# Mutating a minibinder against a Bacteroidota dTTP/UTP pyrophosphatase

The site on this dTTP/UTP pyrophosphatase from Bacteroidota poses a mixed chemical problem. Leucines and methionines lie among arginines and acidic loop residues, so a binder has to cover nonpolar surface while accommodating both kinds of charge.

Target sequence: MNSTRNLILASNSPRRKELLTNLGLTFEVRVKEVDENYPPELARAEVAEYLAAHKASFYQEGLNPEDVIITADTIVCLDELVLNKPYDHAQATRMLTMLSGRSHEVYTGVCLLSQEKSLVFHDVTTVHFRDFTREEIDFYINTYKPFDKAGSYGAQDWLGLVGIERIEGSYFNVMGLPVHRLYQELQTF

Starting binder, 63 residues: MPRISLTADDLTGREFNRKLEEFYREIEESGVRLTREERREIYEGLLNNEDAVEVYERIMRRR

The predicted pose of the binder on its target:
């Protein structure tokens, strides 16, 4: 770990804060409002990487020489559809119905940005859900209110506990940071 | 041509999955191969509570 760096996490996600803290890192949180638009021709990993890099570009101005901005963006992909945060209960219900009994991919893009360079990468994890009953979906949405989560779920909460049959790849990538890769890249950034 | 009505609002996940598999099977049997954008449009329609057959017909009219 390069101990001369001042790490800045550009995310308010409690999960990302927890993951970074558990790596034994000291960092500050700095968050700017950034639009989540992306070119419609992008797909899968391209979307996650674009969004992480786009977000990071808003922090370029005002960096000190030792600063490293860490941005991330997590998306849920069902086949070719990127599932965003649901805007209401009905959409959350449809998302979970469509994810039920199927596999899907979770991509997290990460950007490291300093005054002198940037690095963008991603990781992918395949998540396999068992079939959910309508009652389980309703219970989950009403109780856990997953409206701030892509795909209307979090792997670390109730739906992940009772619904995930198998994961191929990093669980932490699904939580919001591919920490194995992030740790490695921070050693030499 | 797919003939089975399919929306997301009134089905369990198992029922949805079975009908979606039938929907895509019927398209394959008709000799149509959907593009990546067309497949995304089908799923997006389902997410917005459209009938998959109606979305498919809209796609085919554009071709």
């Amino acid at each position: 770990m390069n101990s001369t760096r001042n790490l800045i996490l550009a995310s308010n996600s409690p999960r990302r804060k927890e993951l970074l803290t558990n790596l034994g890192l000291t960092f500050e949180v700095r968050v700017k409002e950034v639009d989540e638009n992306y070119p419609p021709e992008l797909a899968r990993a391209e979307v996650a990487e674009y969004l992480a890099a786009h977000k990071a570009s808003f922090y370029q101005e005002g960096l000190n020489p030792e600063d490293v901005i860490i941005t991330a963006d997590t998306i849920v992909c069902l086949d070719e559809l990127v599932l965003n945060k649901p805007y209401d209960h009905a959409q959350a219900t449809r998302m979970l119905t469509m994810l039920s009994g199927r596999s899907h991919e979770v991509y997290t893009g990460v950007c490291l940005l300093s005054q002198e360079k940037s690095l963008v990468f991603h990781d992918v994890t395949t998540v396999h859900f068992r079939d959910f009953t309508r009652e389980e979906i309703d219970f989950y949405i009403n109780t856990y209110k997953p409206f701030d989560k892509a795909g209307s779920y979090g792997a670390q909460d109730w739906l992940g506990l009772v619904g995930i049959e198998r994961i191929e790849g990093s669980y932490f990538n699904v939580m919001g940071l591919p920490v194995h890769r992030l740790y490695q890249e921070l050693q030499t950034f | 041509m797919p003939r089975i009505s399919l929306t997301a609002d009134d089905l369990t996940g198992r029922e949805f999955n079975r009908k979606l598999e039938e929907f895509y099977r019927e398209i394959e049997e008709s000799g149509v191969r959907l593009t990546r954008e067309e497949r995304r449009e089908i799923y997006e329609g389902l997410l917005n509570n459209e009938d998959a057959v109606e979305v498919y017909e809209r796609i085919m009219r554009r071709r």

Every structure and every change in binding described here is a computed prediction, with nothing measured.

At the start, binder helix 1 meets target T97, M98, S100, R102 and D131. Helix 2 runs along the target's L78 to L81 loop and the helix bearing Q91, M95 and M98, while binder loop residues flank target R94. Each variant is compared with its parent, the best design so far, and all mutations are in the binder.

## 1. F16R and E44K

F16R with E44K is predicted to bind much more weakly. In the parent, F16 rests on target T97 and M98, and E44 on target L81. The variant cannot be placed reliably, so its contacts are unknown. A charge on the nonpolar patch may be costly, but either mutation could be responsible.

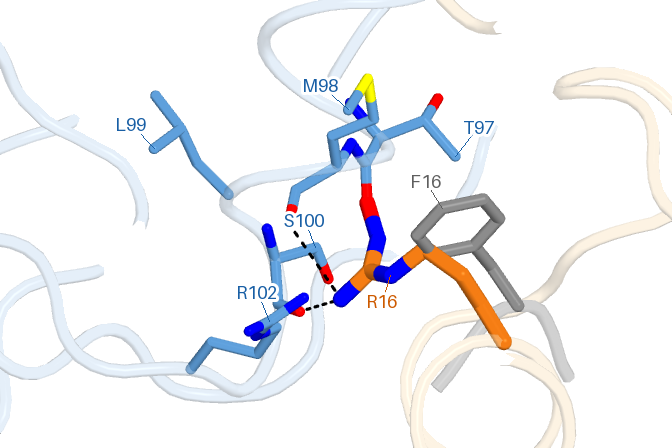
F16R, with the old side chain in gray, the new one in orange, and target residues including T97, M98 and R102 in blue. These views use one predicted model apiece and draw its polar contacts as dashes; the text counts only contacts that most of the models share.

## 2. D10N and N17R

D10N with N17R is predicted to strengthen binding. In helix 1, R17 keeps the asparagine's hydrogen bond to the target S100 backbone and its contact with R102, adding contact with G101 and a salt bridge to D131. Loop residue 10, previously without a steady partner, only grazes target R134. The salt bridge is a plausible cause, though it is not isolated. Both mutations are carried forward.

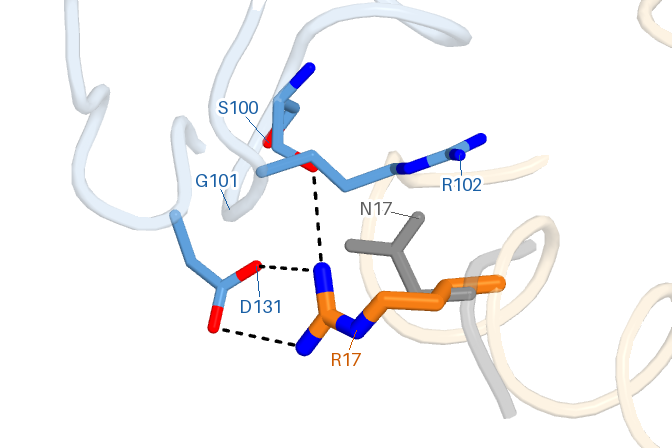
N17R beside target S100, G101, R102 and D131.

## 3. R17Q and Y43S

With R17Q and Y43S, computed binding is about unchanged. Q17 loses the salt bridge and hydrogen bonds to the backbone of target M98 instead of S100. In helix 2, Y43 lies against target L78, D79, L81 and M98 and hydrogen bonds to D79 and R102, whereas S43 reaches only L81. The contacts do not explain why these losses are tolerated. The parent stays.

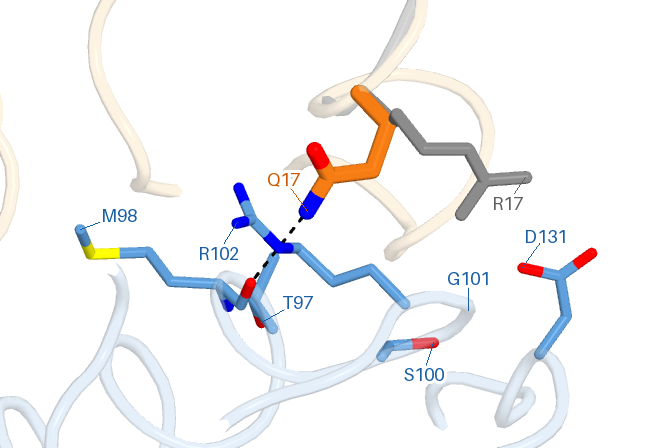
R17Q with target M98, S100, R102 and D131.

## 4. G13Q and L20Q

G13Q with L20Q is expected to hurt badly. G13 in helix 1 skims target T97, S100 and F132, while Q13 presses against T97, S100 and I137. Q20 turns a marginal contact with target R102 into a hydrogen bond, and binder R36 gains contacts with target E41 and A43. Despite these additions, glutamine may crowd position 13, or losing leucine may destabilize the binder's fold.

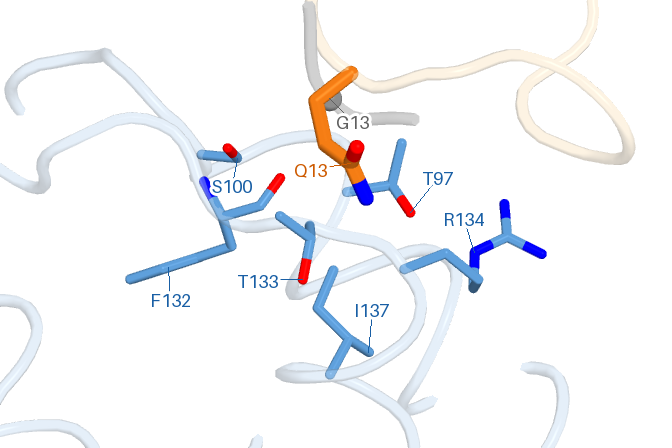
G13Q among target T97, S100, F132 and I137.

## 5. E44Q and N49Y

Computed binding goes down sharply with E44Q and N49Y. Residue 44 still touches target L81 and loop residue 49 still touches target R94, but binder D9 no longer nestles against R94. The bulky tyrosine may disturb the arrangement around that arginine, although this pair cannot separate the two mutations.

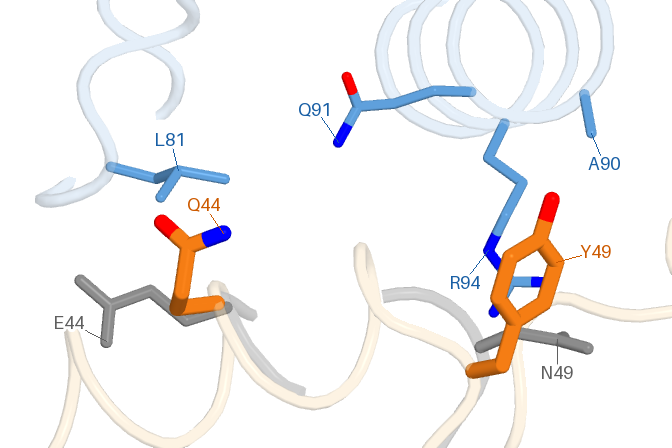
N49Y and E44Q near target L81, Q91 and R94.

## 6. R17A and L46F

R17A with L46F is predicted to weaken binding greatly. A17 retains only contact with target R102, giving up the hydrogen bond and salt bridge. F46 sits on target M98 as leucine does, but other contacts shift, and binder F16 leaves target T97. Lost polar bonds and crowding near M98 could both contribute.

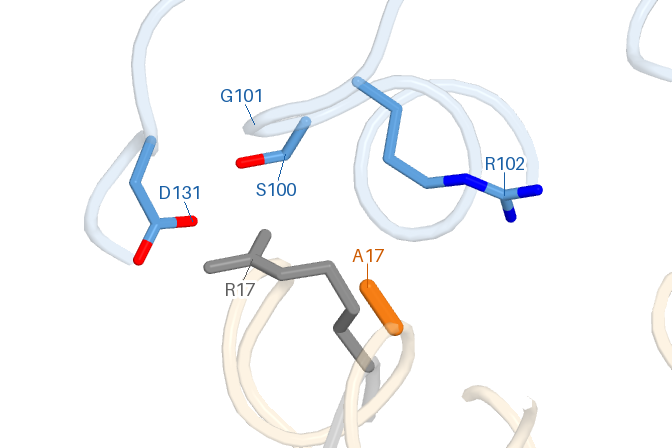
R17A opposite target S100, G101, R102 and D131.

## 7. Y43R and N48F

The variant with Y43R and N48F is predicted to bind more weakly. R43 trades the tyrosine's broad contacts for a salt bridge to target D79, bringing its positive charge near target R102. Residue 48 moves from the fringe of target Q91 and R94 onto Y87, and binder D9 loses its packing with R94. Repulsion and lost nonpolar contact may outweigh the new ion pair.

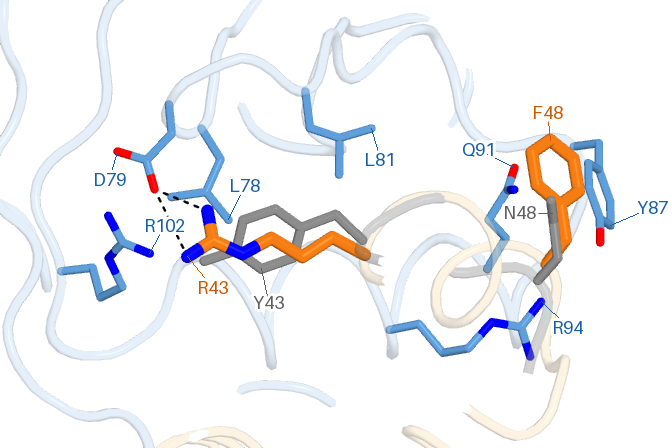
Y43R and N48F with target D79, L81, Y87 and R102.

## 8. G13H and R40Y

G13H with R40Y sends computed binding far down. In the parent, G13 lies near target T97 and S100, and R40 leans on target E80 and L81. No dependable bound arrangement emerges for the variant. Crowding at position 13 is again possible, but R40Y confounds the comparison.

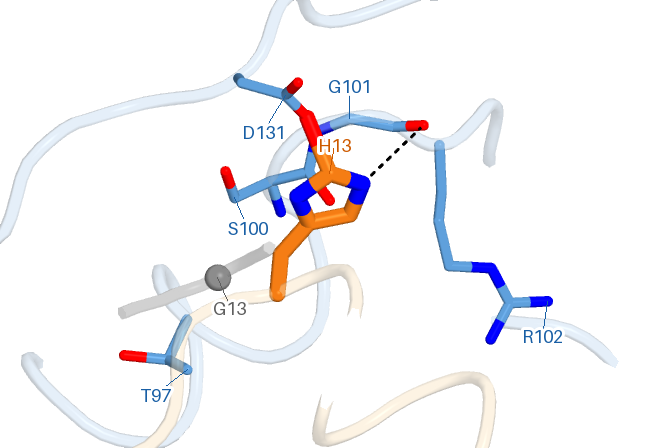
G13H near target T97, S100, R102 and D131.

## 9. G13A

G13A alone is predicted to bind much more weakly. Adding just a methyl group where glycine approaches target T97, S100 and F132 leaves the complex without a reliable structure. Helix 1 probably sits too close to the target here to admit a side chain, which also fits the glutamine and histidine variants.

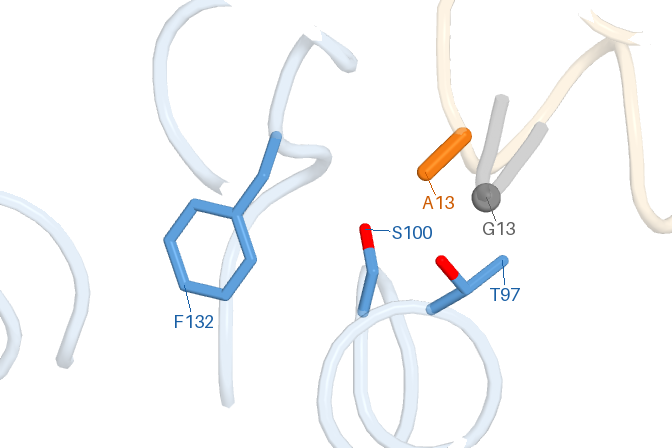
G13A facing target T97, S100 and F132.

## 10. Y43L

Y43L is predicted to bind more tightly. Leucine keeps contact with target L81 and M98, gives up L78, and loses the hydrogen bonds to D79 and R102. Binder R17 also slips off target R102. The tyrosine's polar bonds may barely repay the cost of shedding water. That would fit the tolerance of serine, with leucine better suited to the nonpolar patch and arginine burdened by its charge. Y43L joins the parent.

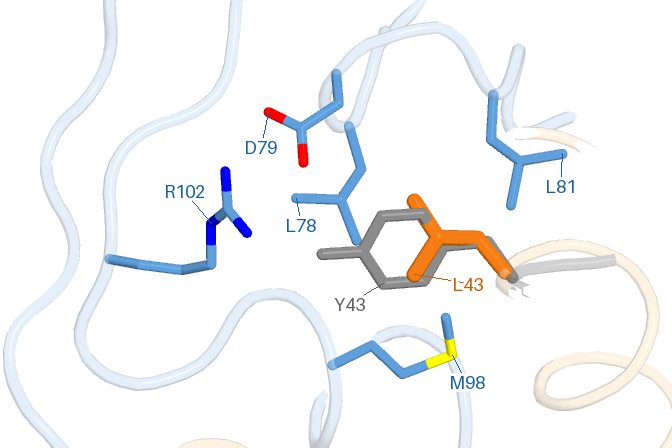
Y43L with target L78, D79, L81, M98 and R102.

## 11. E44Q

E44Q leaves predicted binding about the same and is not kept. Either side chain rests on target L81, though binder L47 loses its L81 contact in the variant. The charge seems dispensable, which points to N49Y as the likelier problem in variant 5, allowing for the different parent.

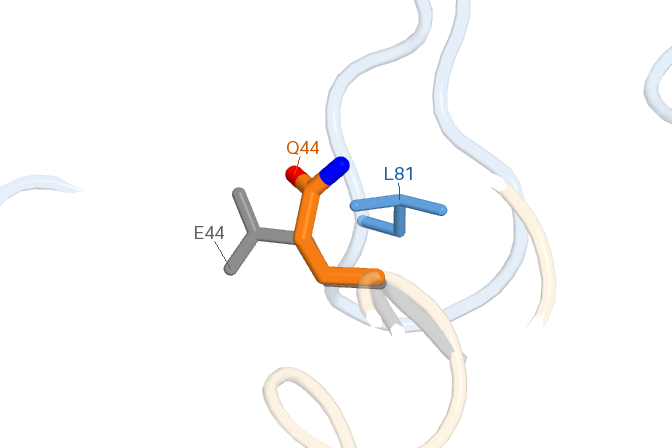
E44Q beside target L81.

## 12. N48H

N48H is expected neither to help nor to hurt. N48 hydrogen bonds to target Q91 in this parent, whereas histidine only brushes Y87, Q91 and R94. That bond appears to contribute little, and the parent is retained.

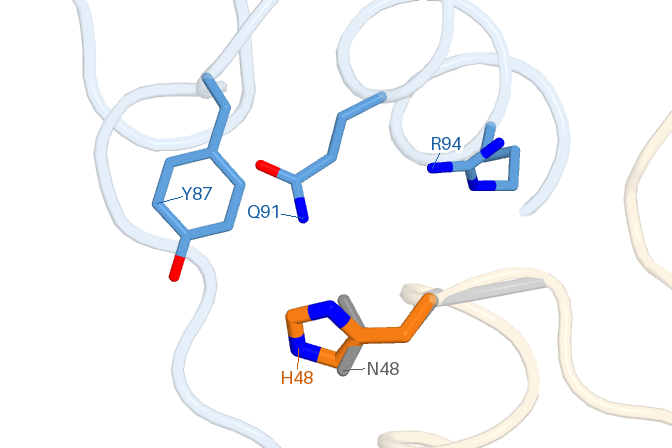
N48H near target Y87, Q91 and R94.

## 13. R40P and L47Y

R40P with L47Y is predicted to weaken binding severely. P40 keeps contact with target E80 and L81. Y47 preserves the leucine's contacts with target L81, Q91, M95 and M98 and its backbone hydrogen bond to R94, and adds L83. Elsewhere, binder R17 regains target R102 and D9 loses its packing with target R94. These contacts hardly explain the loss. Proline may distort helix 2, or tyrosine may be too large for the leucine's niche.

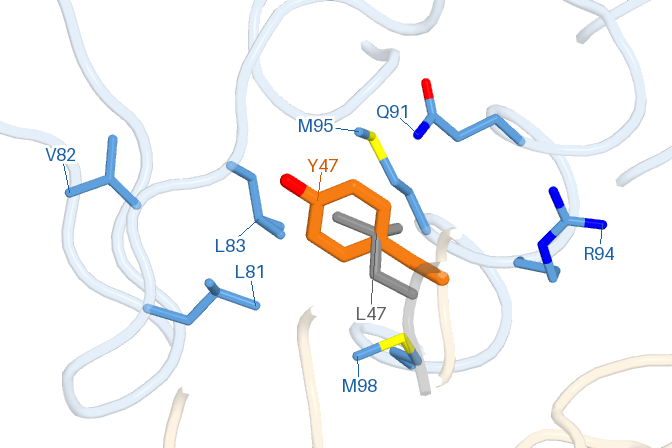
L47Y among target L81, L83, Q91, M95 and M98.

## 14. A8V and N49G

Computed binding goes up with A8V and N49G. A8 touches only target R94, while V8 also reaches T97 and M98, and G49 largely withdraws from R94. Binder R39 gains a salt bridge to target E80 and R17 regains R102, while binder D9 and F16 lose packing with target R94 and T97, respectively. Better nonpolar coverage, more room around R94, or both may be responsible. Both mutations are carried forward.

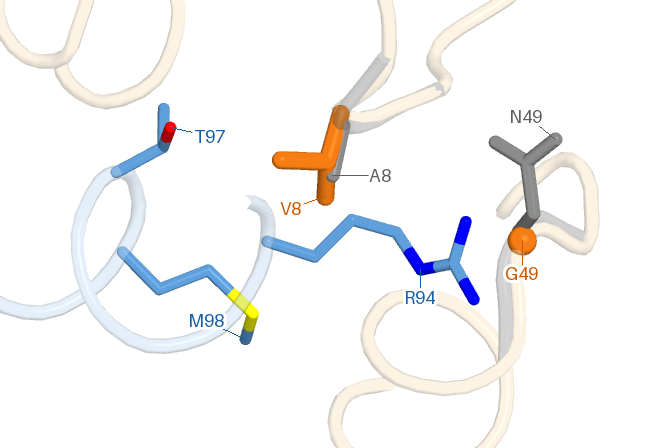
A8V and N49G around target R94, T97 and M98.

## 15. R36E

R36E makes little difference to computed binding, so the parent stays. Both side chains lie against target E80. Tolerating a charge reversal beside an acid suggests that this helix 2 position is largely exposed to water.

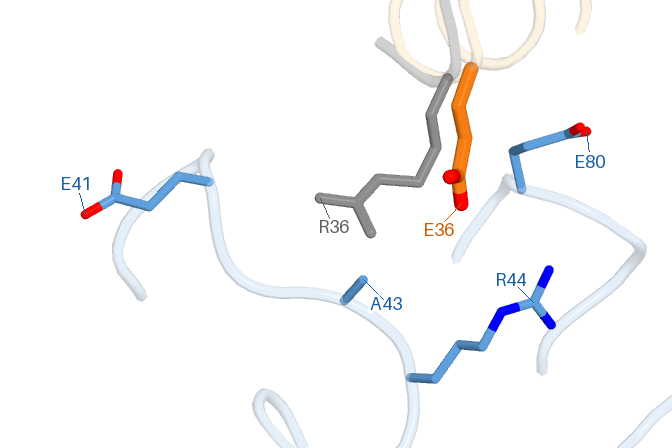
R36E with target E41, A43, R44 and E80.

## 16. F16Y and R36P

F16Y with R36P is predicted to bind about as tightly as the parent and is not kept. Y16 maintains the ring's contact with target M98, and P36 nearly loses target E80. Binder R40 exchanges contact with target L81 for a hydrogen bond to the target P40 backbone. Proline may be tolerated because it falls early in helix 2.

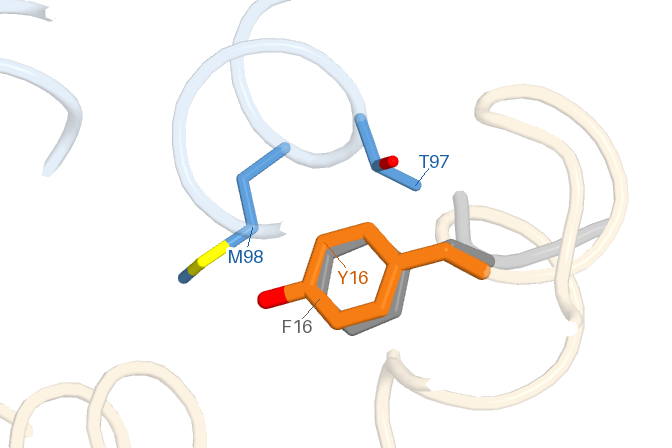
F16Y beside target T97 and M98.

## 17. R17Q

R17Q alone leaves computed binding essentially level and is not adopted. Glutamine loses target G101 and the D131 salt bridge, keeps R102, and moves its hydrogen bond from the backbone of S100 to that of M98. Binder R14 gains a backbone hydrogen bond to target D131. The salt bridge therefore looks replaceable, and the gain in variant 2 may owe more to side chain reach than to charge.

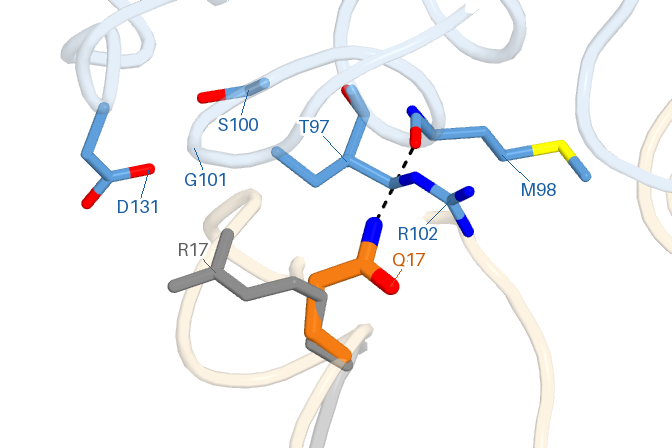
R17Q near target M98, S100, G101, R102 and D131.

## The final design

The best design is variant 14, carrying A8V, D10N, N17R, Y43L and N49G. It is predicted to bind much more tightly than the start, with a confidently modelled interface.

Final sequence: MPRISLTVDNLTGREFRRKLEEFYREIEESGVRLTREERREILEGLLNGEDAVEVYERIMRRR

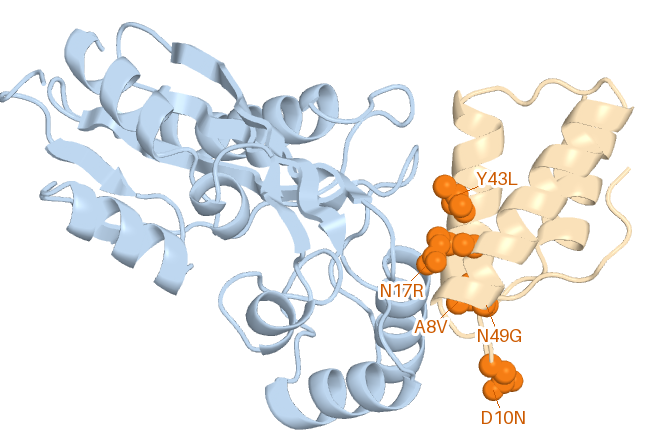
The final complex, with the target in pale blue, the binder in pale orange, and side chains that differ from the start as orange spheres.

## What this target wants

The predictions favor a nonpolar center over target L81, M95 and M98, built from leucines at binder positions 43 and 47 and an aromatic ring at 16. Valine at 8 extends this coverage and is favored together with glycine at 49. Position 13 should stay glycine, since even alanine is predicted to be very costly.

At the rim, the predictions favor a long hydrogen bond donor at 17, either arginine or glutamine, that reaches the target backbone. Binder D9, R14 and R39 form modelled salt bridges with target R94, D131 and E80, respectively, though no variant tests them directly. Positions 36, 44 and 48 each tolerate a polar replacement.

Arginine at 16 or 43, alanine at 17, proline at 40, and aromatic rings at 46, 47 or 49 are best avoided, with the caution that each appears only alongside another mutation. Extra contacts alone do not ensure tighter predicted binding, and this site seems to favor side chains sized to the space available.